# Fitting a minibinder to the helical face of a nucleotidyltransferase domain protein

The surface covered by this minibinder is largely helical: a stretch of aromatic and aliphatic side chains, with a proline and small hydrophobic residues on one side and acidic residues on the other. It belongs to a nucleotidyltransferase domain-containing protein from Carboxydocella.

Target sequence: MEELALLHPLWKKNKVVAVWLFGSRARGEAREDSDWDLALLFKQPYPGLQEKMSLIADVTGILKTDKVDIVFLHDAPLVLQKEIVYDGKVIFETDWDFRTDFEEMVVRRWLDFEPVWQQMTRDLLENLKEEFGGGESGL

Starting binder: SFFRKFEGMSPSELALYSYLYLFSKNPEARTEASYRALVRIAERYLDGEDAEEFAEEAREVFER

All structures and binding effects here come from computation, not measurement, and may be mistaken. Each mutant is compared with the parent, the best design so far. Residues named below with numbers up to 64 are the binder's, and higher numbers are the target's.

## Helix 1 and its surroundings

We begin with F6W/Y45L. The binder's Phe6 rests on the target's Pro77, while Tyr45 lies against Met120 and hydrogen-bonds to Asp123. The pair is predicted to be strongly deleterious. No reliable pose emerges; leucine cannot make that hydrogen bond, but either substitution could be responsible.

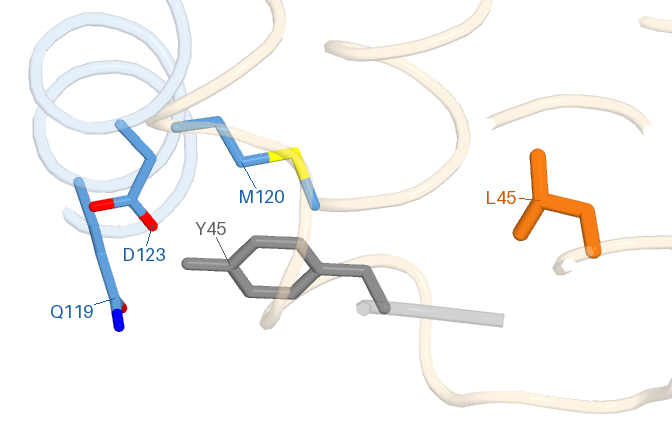
Y45L laid onto the parent's pose near Met120 and Asp123, with the old side chain gray, the new one orange and target residues blue. Only one of the repeated predictions is pictured each time, with dashes for its possible hydrogen bonds; only those that persist from model to model count as bonds in the text.

L14I/F23E alters Leu14, which contacts the target's Leu78 and Phe113, and Phe23, which contacts Leu139. This too is predicted to be strongly deleterious, with no dependable placement of the binder. A charge facing leucine and a β-branched residue in the helix are both plausible costs.

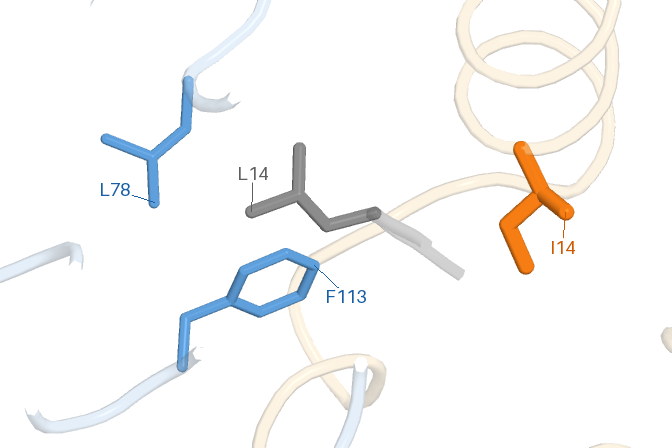
L14I overlaid on the parent's pose beside Leu78 and Phe113.

In F3L/S18D/F23M, the original residues touch Asp75 (Phe3), Val79 and Trp117 (Ser18), and Leu139 (Phe23). The combination is predicted to be deleterious. Leu3 keeps its contact and Asp18 adds a hydrogen bond to the Val79 backbone, but Met23 only grazes Leu124, and Arg40 loses Asn127 and Glu130. Desolvating a carboxylate among hydrophobic residues may cost more than the new bond returns.

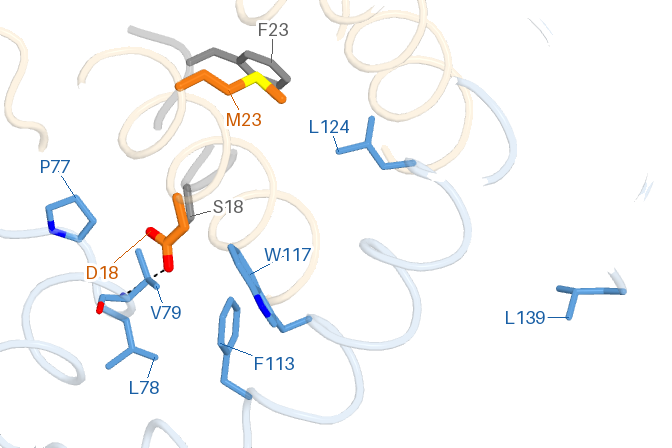
S18D and F23M with Val79, Trp117, Leu124 and Leu139.

F3L/Y19R pairs the same substitution near Asp75 with replacement of Tyr19, which lies against Trp117, Met120, Thr121, Leu124 and Leu139 and hydrogen-bonds to Thr121 and the target backbone. It is predicted to be strongly deleterious. The pose becomes uncertain, plausibly because this nonpolar site offers arginine no countercharge.

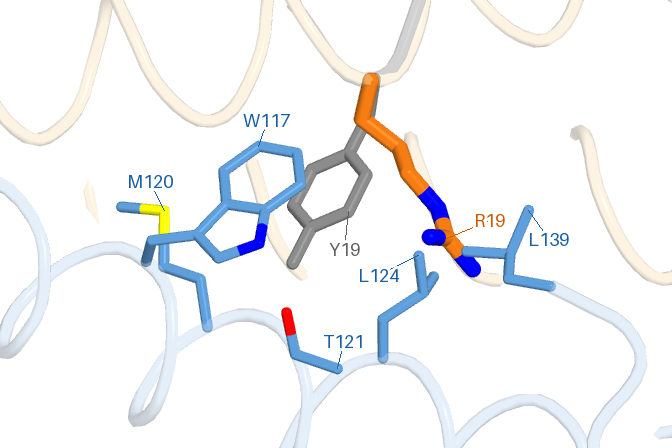
Y19R superimposed on the parent's pose among Trp117, Met120, Thr121 and Leu124.

## Helix 2 and the acidic edge

R40K/I41L changes Arg40, which touches Asn127 and forms salt bridges with Glu130 and Glu131, and Ile41, which meets Asp123 and Leu124. The mutant is predicted to be beneficial and becomes the parent. Lys40 retains Asn127 and the Glu130 bridge, while Leu41 also reaches Met120, which Tyr19 lets go. Leucine's reach and helix preference may outweigh the lost Glu131 bridge.

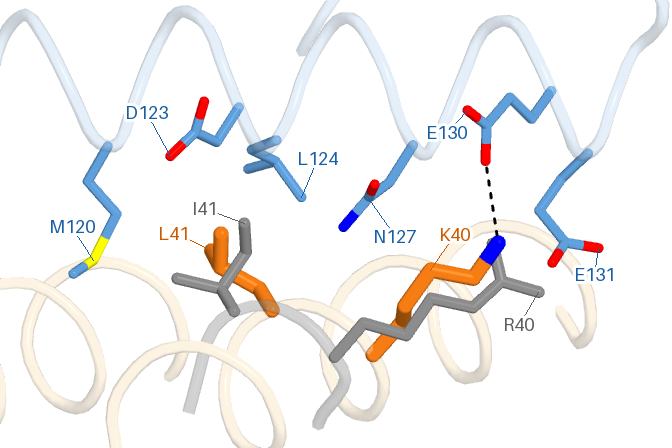
R40K and I41L facing Met120, Asp123, Leu124, Asn127, Glu130 and Glu131.

A33F/K40L replaces Ala33, on the target's Phe132, and the lysine paired with Glu130. The change is predicted to be deleterious. Phe33 adds contact with Glu131, but Leu40 only brushes Asn127 and Glu131. Losing the salt bridge is a likely cost.

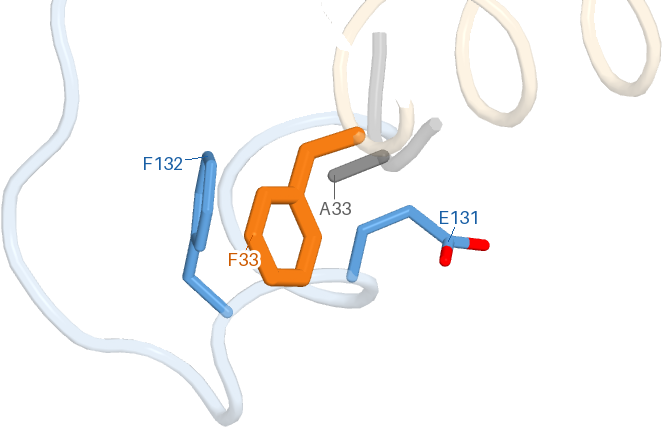
A33F next to Glu131 and Phe132.

## The hydrophobic center and its flanks

In P11L/Y21W, Pro11 starts out against Val116 and Tyr21 against Leu80. Together the substitutions are predicted to be beneficial, and both are carried forward. Leu11 spans Phe113 and Val116, Trp21 covers Pro77 and Leu80, and Ser12 and Tyr19 pick up Met120. The larger side chains probably bury more nonpolar surface at either end of helix 1.

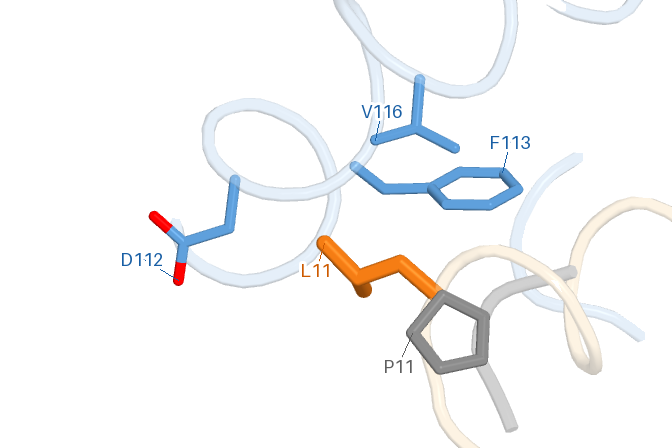
P11L alongside Asp112, Phe113 and Val116.

L22H/A33V targets Leu22, on Trp117, and Ala33, which in this parent touches Glu131 and Phe132. It is predicted to be strongly deleterious. His22 makes no persistent contact and Val33 keeps only Glu131, so two contacts with aromatic rings disappear, probably explaining the decline.

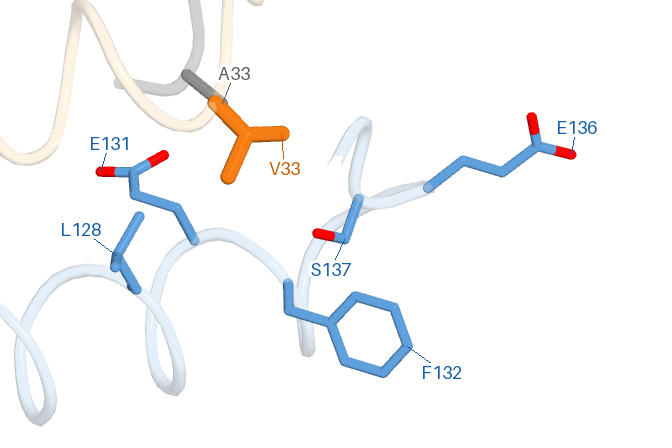
A33V near Leu128, Glu131 and Phe132.

L14R/A33F revisits Leu14, against Leu78 and Phe113, and Ala33, against Glu131 and Phe132. Again the effect is predicted to be strongly deleterious. Phe33 keeps both partners, but Arg14 scarcely meets Phe113, Leu11 loses that ring, and Ser12 loses Met120. A charge here seems to disturb the neighboring hydrophobic packing.

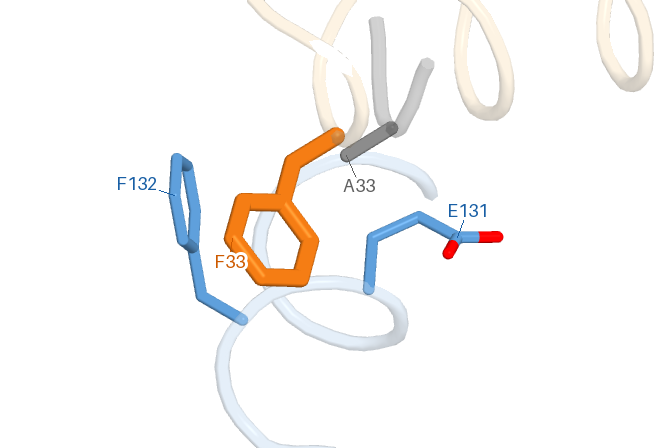
A33F against Glu131 and Phe132.

S12P/S18N/Y19F changes Ser12 on Met120, Ser18 on Trp117, and Tyr19 with its hydrogen bonds to Trp117 and Thr121. This mutant is predicted to be beneficial and takes over as parent. Pro12 adds Val116, Asn18 hydrogen-bonds to the backbone of Leu78 and Val79, and Phe19 preserves the ring's packing without those tyrosine bonds. Trp21 and Leu22 also gain Val79. A neutral amide may suit position 18 better than the earlier aspartate, though no substitution here is tested alone.

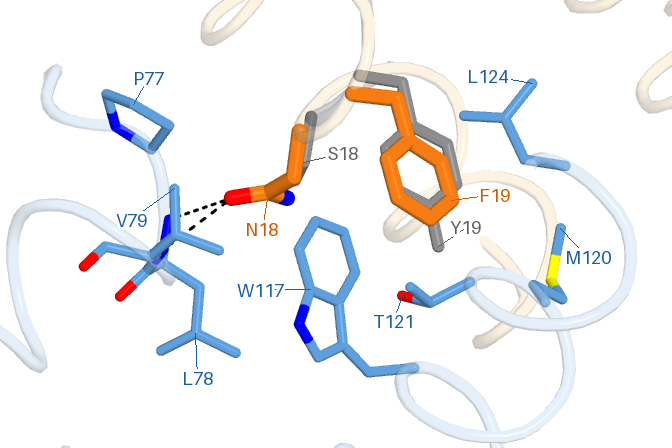
S18N and Y19F with Leu78, Val79, Trp117, Met120, Thr121 and Leu124.

In A15V/L38T, Ala15 nestles among Phe113, Trp117 and Met120, whereas Leu38 just skims Leu124. The pair is predicted to be deleterious. Val15 adds Val116 and Thr38 remains marginal, but Leu11 and Leu14 both lose Phe113. Extra bulk at position 15 may wedge its neighbors away.

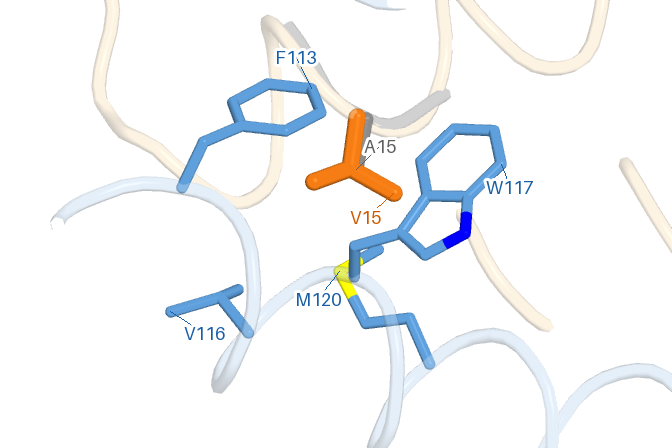
A15V amid Phe113, Val116, Trp117 and Met120.

F3R/L16R replaces Phe3, now lying on Gln81 and Arg109, and Leu16, on Met120. The result is predicted to be strongly deleterious. Neither arginine holds a stable contact, and Pro12, Ala15 and Trp21 each lose a partner. Repulsion from the target's Arg109 and poorer coverage of Met120 could both contribute.

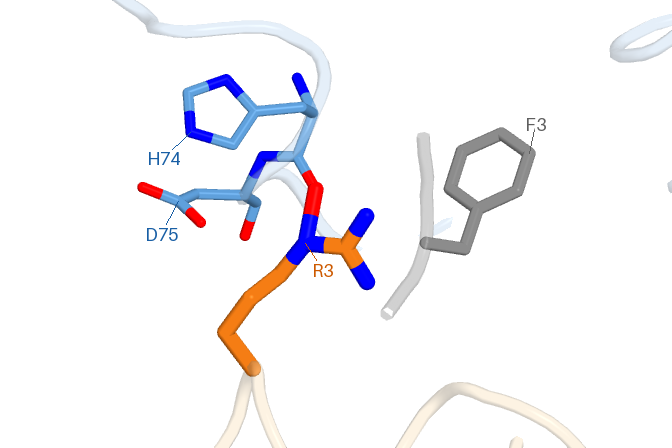
F3R near His74 and Asp75, with the parent binder laid onto the new pose.

## The periphery and the packing along both helices

F6Y/E63A involves Phe6 in the binder's loop and Glu63 in helix 3, neither of which consistently touches the target in this parent. It is predicted to be neutral, so the parent stays. The replacements make no lasting contact either, which fits the lack of effect.

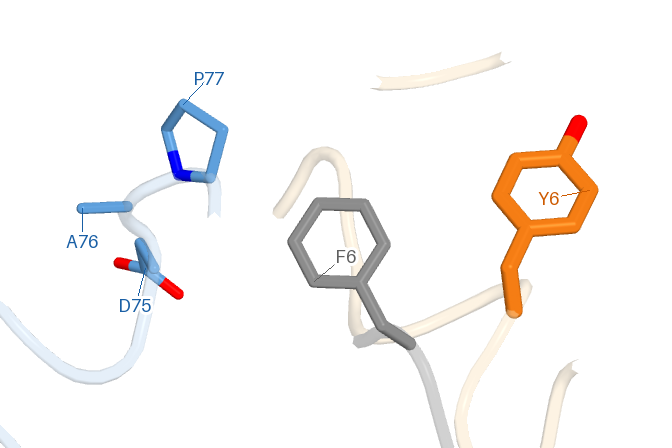
F6Y near Asp75, Ala76 and Pro77.

P12G/L38F/L41Y alters Pro12 (on Val116 and Met120), Leu38 (just reaching Leu124) and Leu41 (on Met120, Asp123 and Leu124). The trio is predicted to be strongly deleterious. Phe38 settles on Leu124, and Tyr41 adds Asn127 and a hydrogen bond to the Met120 backbone. However, Gly12 retains little contact, Trp21 and Leu22 lose Val79, and Arg36 loses its Glu131 salt bridge. The added bulk may shift the binder, while glycine may loosen helix 1.

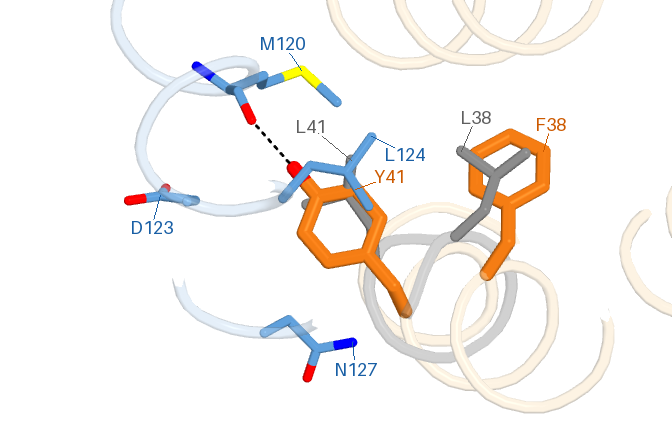
L38F and L41Y opposite Met120, Asp123, Leu124 and Asn127.

F6Y/R44K changes the disengaged Phe6 and Arg44, which forms a salt bridge with Asp123. This mutant is predicted to be neutral and is not kept. Tyr6 touches Pro77 and Lys44 preserves the bridge, suggesting that either cation serves here.

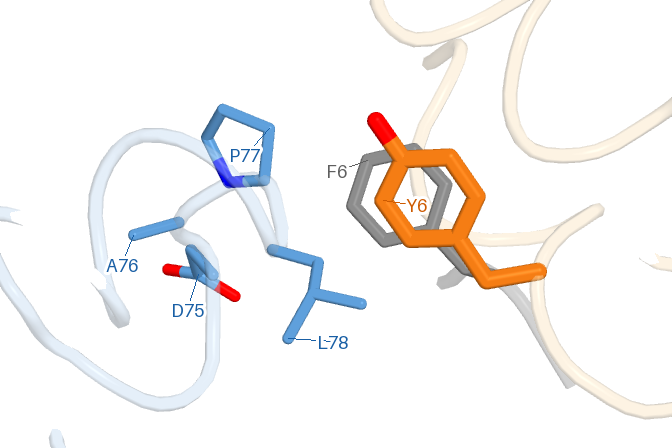
F6Y beside Pro77 and Leu78.

L11M/W21V replaces Leu11, on Phe113 and Val116, and Trp21, on Pro77, Val79 and Leu80. It is predicted to be strongly deleterious. No trustworthy pose is found. Valine is probably too small to replace the indole, although methionine may share the blame.

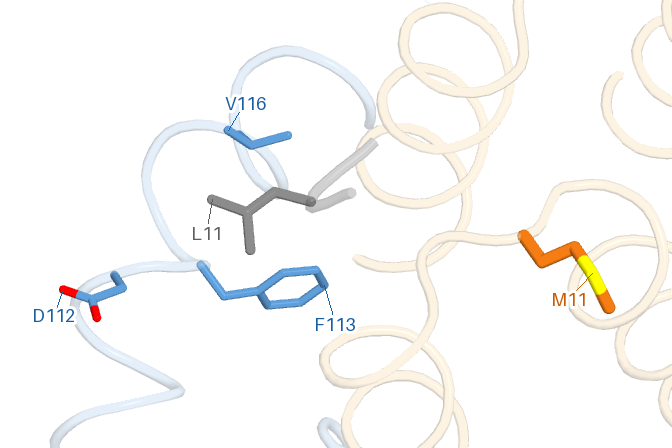
L11M placed on the parent's pose by Asp112, Phe113 and Val116.

P12F/A15Y/L38F puts rings in place of Pro12 (on Val116 and Met120), Ala15 (on Phe113, Trp117 and Met120) and Leu38 (at the fringe of Leu124). The effect is predicted to be strongly deleterious. All three pack against the target, and Tyr15 hydrogen-bonds to Thr121, but Phe19 loses Met120 and Thr121, and Asn18 loses Trp117. Tyr15 apparently competes for the space Phe19 occupies.

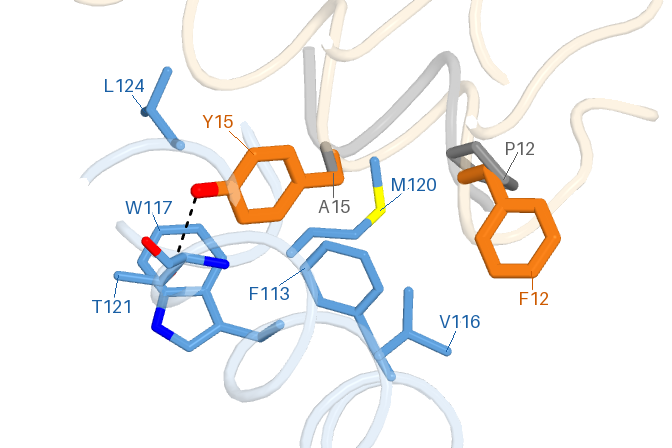
P12F and A15Y with Phe113, Val116, Trp117, Met120 and Thr121.

In L14K/R36Q/A37G, Leu14 contacts Phe113, Arg36 pairs with Glu131, and Ala37 sits on Asn127 and Leu128. The combination is predicted to be deleterious. Lys14 hardly reaches Phe113, Gln36 touches Glu131 without a salt bridge, and Gly37 keeps only the backbone hydrogen bond to Asn127. Each loss could contribute.

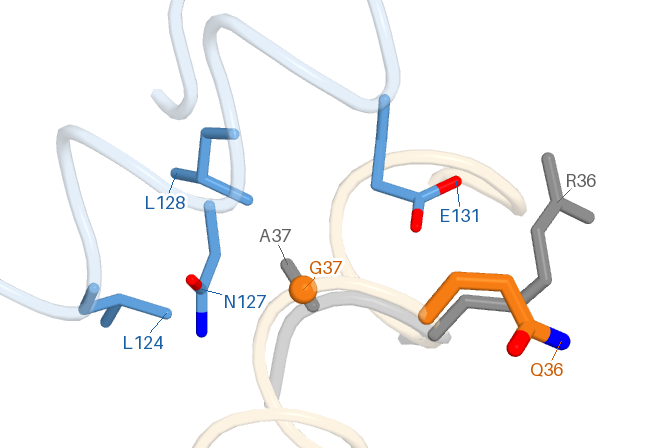
R36Q and A37G facing Asn127, Leu128 and Glu131.

P12R/L14H changes Pro12, on Val116 and Met120, and Leu14, on Phe113. It is predicted to be deleterious. His14 still meets Phe113, but Arg12 keeps only Met120 and Leu22 loses Val79. These modest changes explain little, though polar side chains may suit this nonpolar patch poorly.

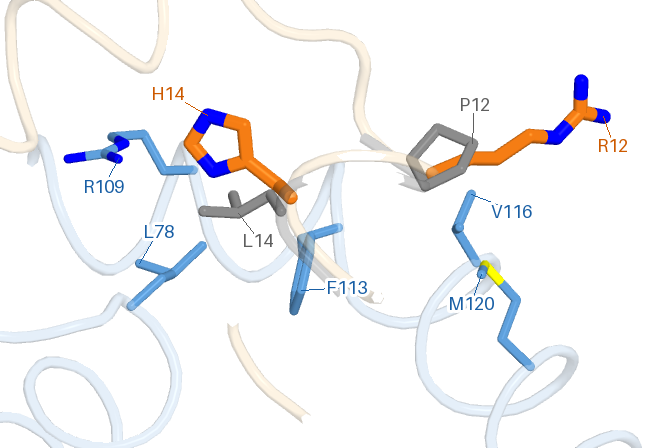
P12R and L14H near Phe113, Val116 and Met120.

## What this surface asks of a binder

The best design carries P11L/S12P/S18N/Y19F/Y21W/R40K/I41L. It has a confidently modelled interface and is predicted to be a large improvement on the start.

Final binder: SFFRKFEGMSLPELALYNFLWLFSKNPEARTEASYRALVKLAERYLDGEDAEEFAEEAREVFER

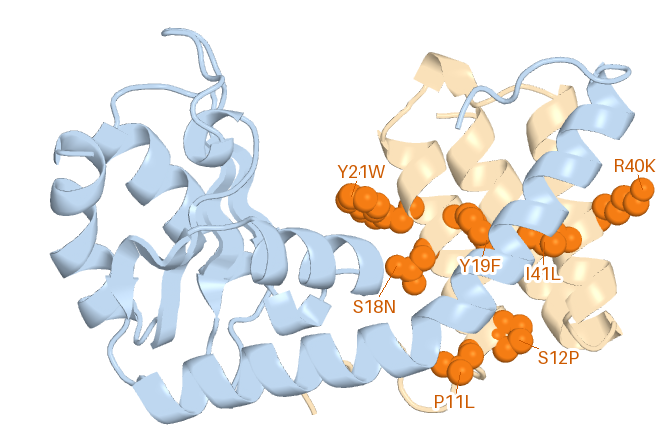
The final complex, with the target pale blue, the binder pale orange and side chains that differ from the start as orange spheres.

Because substitutions come in groups, individual preferences remain inferences. The predictions favor a hydrophobic helix 1: Leu11, Pro12, Leu14 and Leu16 over the target's Phe113, Val116 and Met120, a small Ala15, and Phe19 and Leu22 against Trp117. Toward Pro77 through Leu80, they favor a large aromatic at position 21 and a neutral hydrogen-bonding side chain at 18. Phe3 and Phe23 cover the margins.

On helix 2, the favored pattern is alanine at 33 and 37, Leu41 and Tyr45 against Met120, and cations at 36, 40 and 44 facing Glu131, Glu130 and Asp123. Positions 6 and 63 appear tolerant. The predictions disfavor charges on the hydrophobic face, bulk at 15, and new contacts gained by displacing the central packing.